# A minibinder against a cupin domain

Our site had a proline for its landmark, in a loop leading into a β-strand. It belonged to the (S)-ureidoglycine aminohydrolase cupin domain-containing protein from Microbacteriaceae, the target of a 71-residue minibinder. Every structure and binding effect here was computed, and none was measured.

Target sequence: MSEQFITAGSVDAAKREPFEVGEVQWVRRPGEGERDELSAGYWFITPEQTPGPMVVVAHADETIYIIEGRVRIEPEGSAAFEVSAGGSASMNKGVSATWTVLEPTVEFFVYS

Starting binder: NDSDASDERNRVVFEGPGGRVFTFNLNKLTPEELMRLAALVELAFRNGFIDEAVFRDQRSKVLAKYREKLQ

Co-folded model of the target and the binder:
Amino acid sequence: MSEQFITAGSVDAAKREPFEVGEVQWVRRPGEGERDELSAGYWFITPEQTPGPMVVVAHADETIYIIEGRVRIEPEGSAAFEVSAGGSASMNKGVSATWTVLEPTVEFFVYS
Amino acid sequence: NDSDASDERNRVVFEGPGGRVFTFNLNKLTPEELMRLAALVELAFRNGFIDEAVFRDQRSKVLAKYREKLQ
Repeated sequence: MSEQFITAGSVDAAKREPFEVGEVQWVRRPGEGERDELSAGYWFITPEQTPGPMVVVAHADETIYIIEGRVRIEPEGSAAFEVSAGGSASMNKGVSATWTVLEPTVEFFVYS
Repeated sequence: NDSDASDERNRVVFEGPGGRVFTFNLNKLTPEELMRLAALVELAFRNGFIDEAVFRDQRSKVLAKYREKLQ
């Protein structure tokens, strides 16, 4: 039987932790609960924290919601699009896309 | 088209939260972007995300590319 797992949180910049690129506030850390690939949190990133466009590959299906800011995403072989506050995107595991952080951004993400 | 896009000498790789893999193709970065990448590599080392051996390797790659692009 599965162990009951419940977590909750609201975006709070004071709870950010450093990461290799940007900062993260976890709602559900990798490895919490029974599904190893499932994690969720808030990514905090500014254009100045990146050297420029970044090729990004997700290791699980990824769904994002932009709370504030703006990013440009160009999937390999497809037209670029932008996601800004109130916007969402979802991508299959393994999709390669080039990301450009256009404004200081706070993004809710779920890996599943 | 740089046939060395997969060449490890021209690639620096970071992990983001949630398991994203961020790859920088050094051939495609301007000198200014390379200097910002060097700062990011140093920050990753100072914050404990990469060890000294990885830090030295990545810093060397970025600086070598920077010098190459300055001629």

Each trial was compared with the parent, the best design up to that point. All replacements were in the binder.

## Glutamate 33 to leucine

Glu33, in the binder's helix, rested against that landmark, target Pro51. The prediction was that leucine, if tested, should come out far behind the parent. No reliable bound arrangement emerged, so contacts could not explain why.

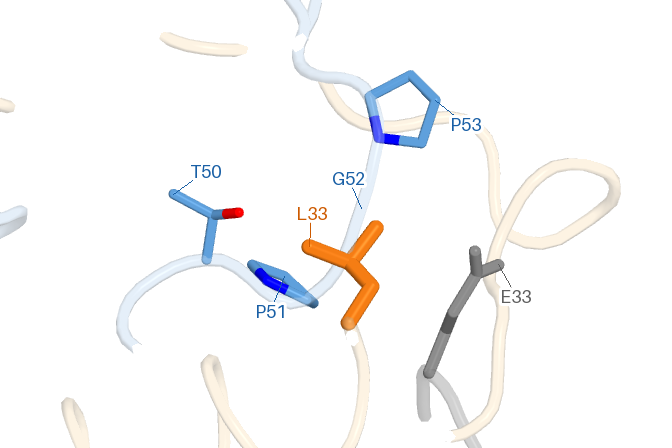
Glutamate 33 (gray) to leucine (orange), overlaid on the parent's pose, with target Thr50 to Pro53 in blue. Each close-up shows one of several predicted models, with close polar atoms joined by dashes; only those that persist from model to model count as bonds in the text.

## Phenylalanine 49 to asparagine

Phe49, in a binder loop, covered target Pro18, Phe19 and Glu20. Predicted affinity with asparagine stayed about the same, and the parent was retained. Asn49 only grazed the latter two, suggesting that the ring's packing added little.

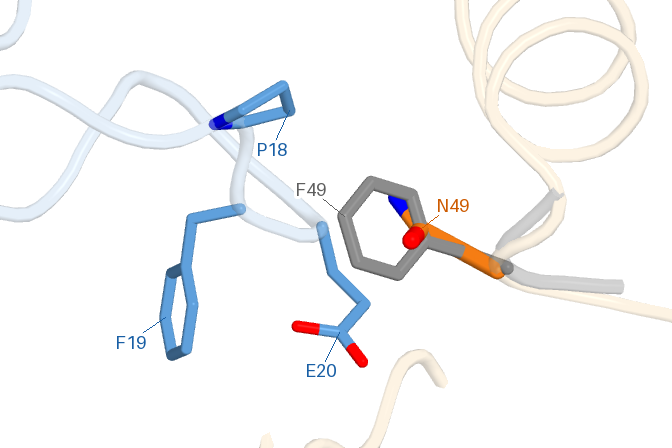
Phenylalanine 49 to asparagine, beside target Pro18, Phe19 and Glu20.

## Glutamate 15 to lysine and glycine 16 to tyrosine

In another loop, binder Glu15 made a backbone hydrogen bond to target Glu20, while Gly16 brushed target Phe19. Modelled engagement likely remained steady, and neither replacement was kept. The bond survived and Tyr16 met target Phe19, Glu20 and Trp26, but more contact brought no evident reward.

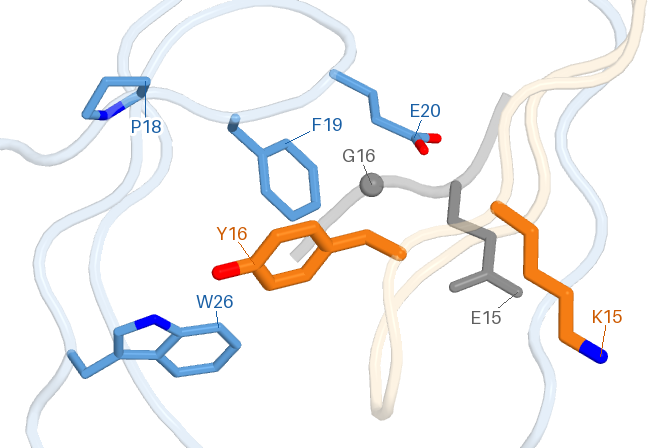
Glutamate 15 to lysine and glycine 16 to tyrosine near target Phe19, Glu20 and Trp26, with the parent overlaid on the new pose.

## Alanine 44 to arginine

Ala44, in the binder's helix, had no lasting target contact. On this prediction, arginine would make binding stronger, and it entered the parent. Its long side chain hydrogen-bonded to the backbone of target Glu20, a plausible source of the gain, although neighbouring contacts also shifted.

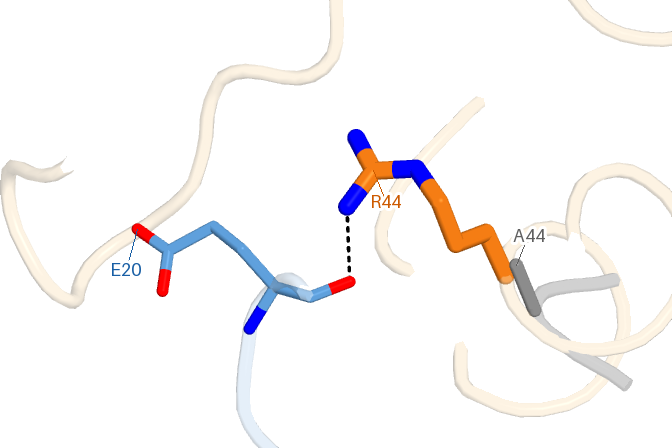
Alanine 44 to arginine, with target Glu20.

## Threonine 23 to isoleucine

Thr23, on the binder's second strand, lay against target Val55, their backbones hydrogen-bonded. The isoleucine variant was expected to bind more tightly than the parent and was carried forward. Both contacts persisted. Isoleucine probably kept threonine's strand-friendly branching while offering the valine a more hydrophobic partner.

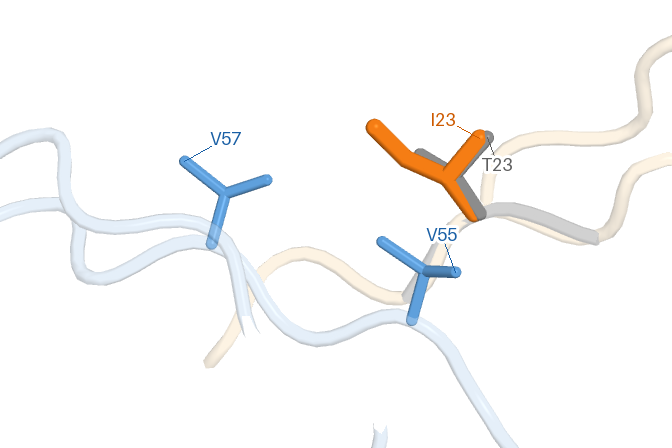
Threonine 23 to isoleucine, beside target Val55 and Val57.

## Leucine 37 to tryptophan

From the binder's helix, Leu37 leaned on target Pro51. For predicted binding, tryptophan was very harmful, so leucine stayed. Trp37 reached target Thr50 and Pro51, but binder Phe24 lost the proline and binder Arg36 lost its hydrogen bond to the threonine's backbone. The large ring may have crowded its neighbours.

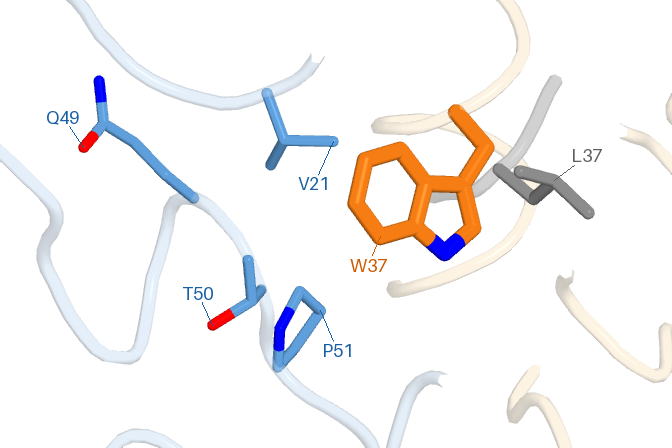
Leucine 37 to tryptophan, near target Val21, Gln49, Thr50 and Pro51.

## Leucine 37 to isoleucine

The same leucine against target Pro51 next became its isomer. If tested, isoleucine was expected to finish behind the parent, and it was set aside. It still touched the proline, so the cost perhaps came from branching near the backbone, which suits helices less well.

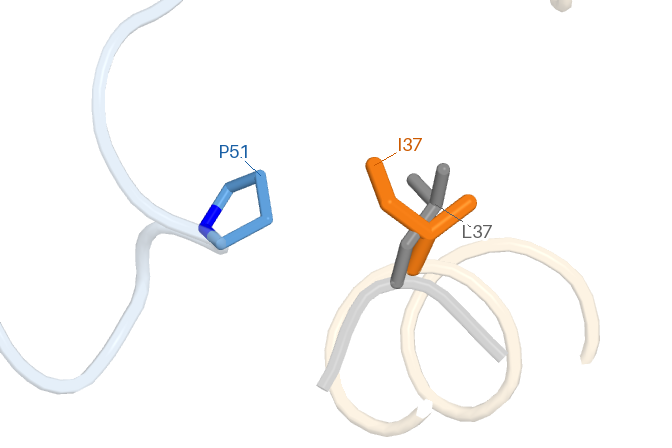
Leucine 37 to isoleucine, with target Pro51.

## Phenylalanine 24 to tyrosine

Phe24, on the binder's second strand, contacted target Pro51 and Met54. Predicted affinity with tyrosine went down, leaving the parent unchanged. Both contacts held, although binder Phe14 parted from target Val21. The hydroxyl may have been poorly accommodated among nonpolar neighbours.

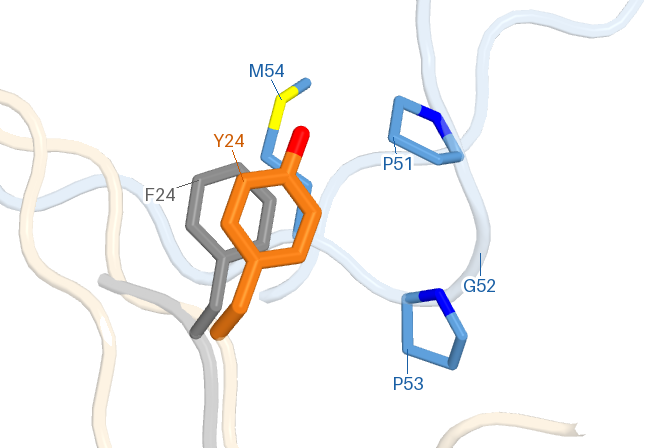
Phenylalanine 24 to tyrosine, alongside target Pro51 to Met54.

## Phenylalanine 14 to asparagine and leucine 37 to glutamate

Phe14, on the binder's first strand, touched target Val21, while Leu37 touched target Pro51. Modelled engagement likely faded sharply, and the pair was dropped. Both new residues kept those partners, but binder Glu15 now sat near the like-charged target Glu20. Repulsion or poorer hydrophobic packing could have contributed, and neither replacement could be blamed alone.

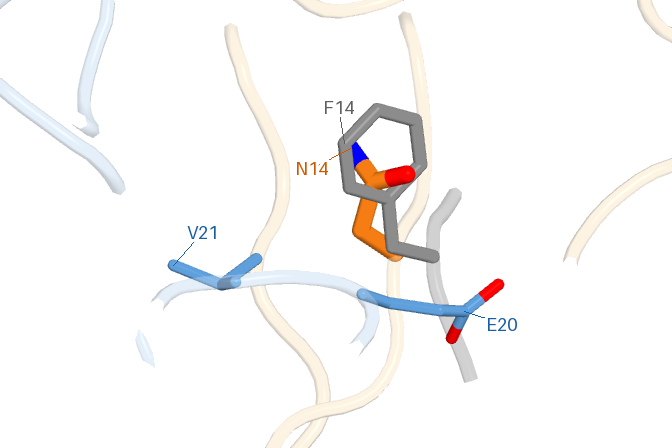
Phenylalanine 14 to asparagine, near target Glu20 and Val21.

## Glutamate 33 to glutamine

In this parent, helix residue Glu33 met target Pro51 and Gly52. On this prediction, glutamine would make binding little different, so glutamate remained. Gln33 touched only the proline. Set beside the leucine result, this suggested that polarity mattered here more than charge.

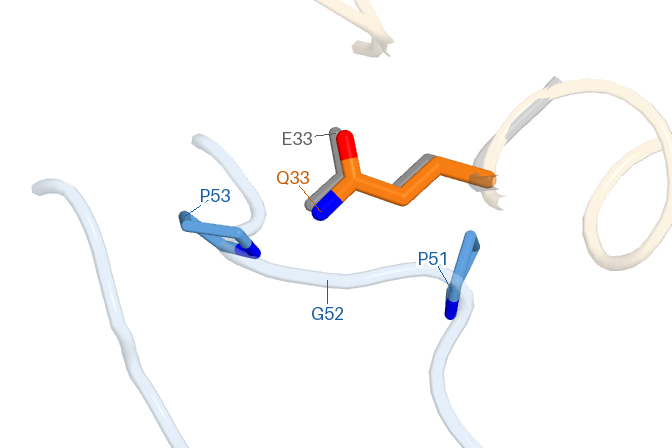
Glutamate 33 to glutamine, beside target Pro51, Gly52 and Pro53.

## Isoleucine 23 to tryptophan

Binder Ile23 held target Val55 through backbone pairing and side-chain contact. The tryptophan variant was expected to bind less tightly than the parent and was not kept. Both interactions survived, leaving the loss unexplained by those contacts. A compact, branched hydrophobe perhaps fitted this strand best.

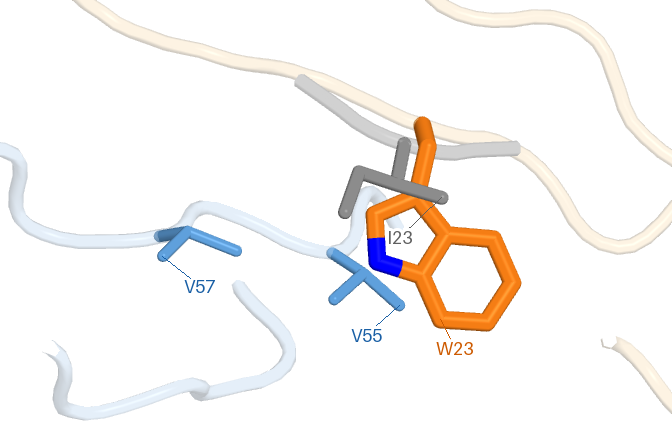
Isoleucine 23 to tryptophan, with target Val55 and Val57.

## Phenylalanine 22 to tyrosine

Next door, binder Phe22 nestled among target Glu20, Val21, Trp43, Met54 and Val56. For computed binding, tyrosine was beneficial, and it joined the parent. It kept all those partners except Trp43, while binder Pro17 gained target Phe19 and Trp26, and binder Leu40 gained target Thr50. The hydroxyl showed no hydrogen bond to the target, so a subtle reseating may have been responsible.

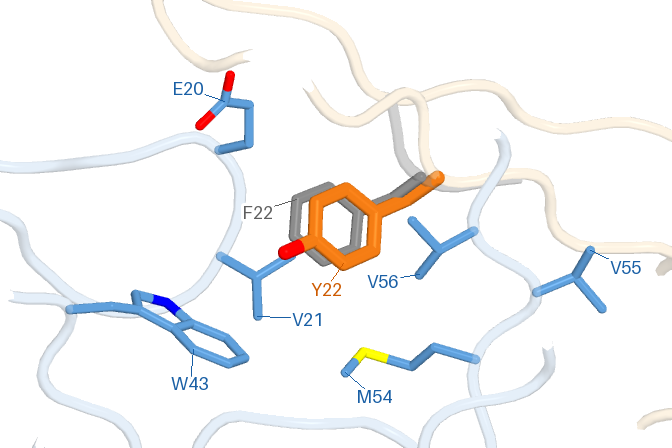
Phenylalanine 22 to tyrosine, among target Glu20, Val21, Trp43, Met54 and Val56.

## Valine 21 to methionine and leucine 37 to phenylalanine

Binder Val21 paired backbones with target Val57 and touched target His59, while Leu37 now only skimmed target Pro51. If tested, the variant was predicted to fall far behind the parent, which stood. Met21 kept the pairing but shifted its side chain onto Val57. Phe37 met the proline, which binder Arg36 no longer lay against. Crowding again seemed possible, but the two effects could not be separated.

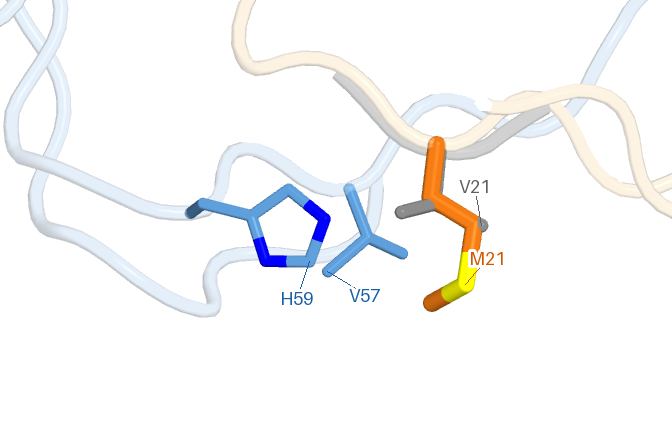
Valine 21 to methionine, beside target Val57 and His59.

## Tyrosine 22 to asparagine

The ring of binder Tyr22 bridged target Glu20, Val21, Met54 and Val56. Predicted affinity with asparagine went down steeply, so tyrosine stayed. Asn22 scarcely reached those residues, and was probably too small and polar for a space that either aromatic ring had filled.

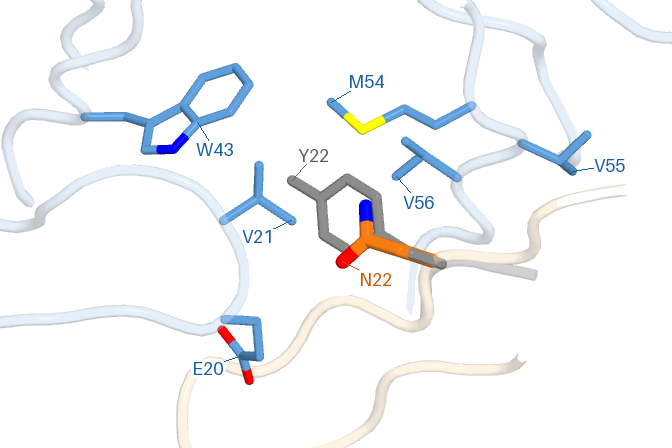
Tyrosine 22 to asparagine, among target Glu20, Val21, Met54 and Val56.

## Arginine 20 to tryptophan

Arg20, on the binder's second strand, formed salt bridges with target Glu62 and Glu107 and lay against target Trp43, Val56, Trp99 and Tyr111. With tryptophan, modelled engagement likely faded greatly, and arginine was retained. Trp20 kept only Tyr111. A neutral ring presumably could not stand in for a flexible cation among acids and aromatics.

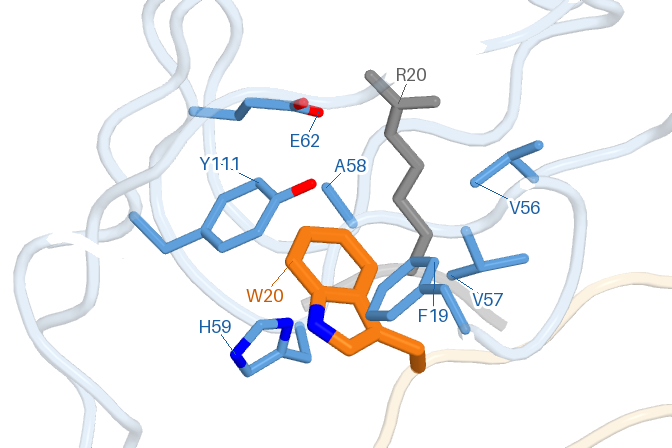
Arginine 20 to tryptophan, near target Val56, Glu62 and Tyr111.

## Glycine 19 to proline and leucine 29 to methionine

Both positions lay in binder loops. Gly19 shared backbone hydrogen bonds with target His59 and Ala60, and Leu29 had no persistent target partner. On this prediction, the pair would make binding stronger, and both were kept. Pro19 retained the His59 bond and pressed against target His59, Ala60 and Tyr111, while Met29 reached target Pro51. Added packing or a stiffer loop may have helped, but neither replacement was tried alone.

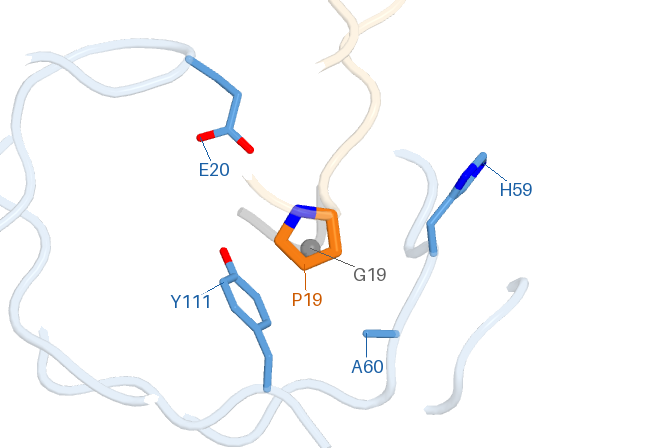
Glycine 19 to proline, with target Glu20, His59, Ala60 and Tyr111.

## The replacements together

That variant was the overall best, with a confidently modelled interface and predicted binding far better than the start's. It combined alanine 44 to arginine, threonine 23 to isoleucine, phenylalanine 22 to tyrosine, glycine 19 to proline and leucine 29 to methionine.

Final binder: NDSDASDERNRVVFEGPGPRVYIFNLNKMTPEELMRLAALVELRFRNGFIDEAVFRDQRSKVLAKYREKLQ

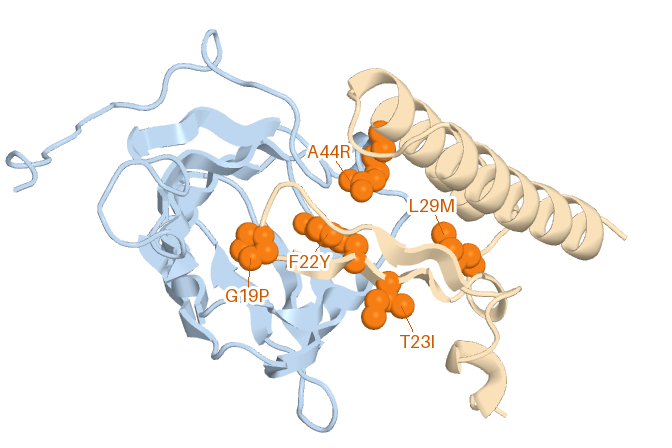
The final complex, with the target pale blue, the binder pale orange and side chains differing from the start as orange spheres.

So what did this target want? The predictions favored a binder strand paired with target Val55 and Val57. Along it, they preferred arginine at 20 for the target's two glutamates, an aromatic at 22 (tyrosine over phenylalanine), a compact hydrophobe at 23 and phenylalanine at 24. Facing target Pro51, they favored leucine at binder position 37 and glutamate or glutamine at 33. Binder Pro19 and Met29 were favored as a pair, and Arg44 on its own, although its hydrogen bond was absent from the final model.

The predictions tolerated the replacements tried at binder positions 15, 16 and 49. They argued against tryptophan at 20, 23 or 37, a small polar residue at 22, a hydroxyl at 24, leucine at 33, and even isoleucine at 37.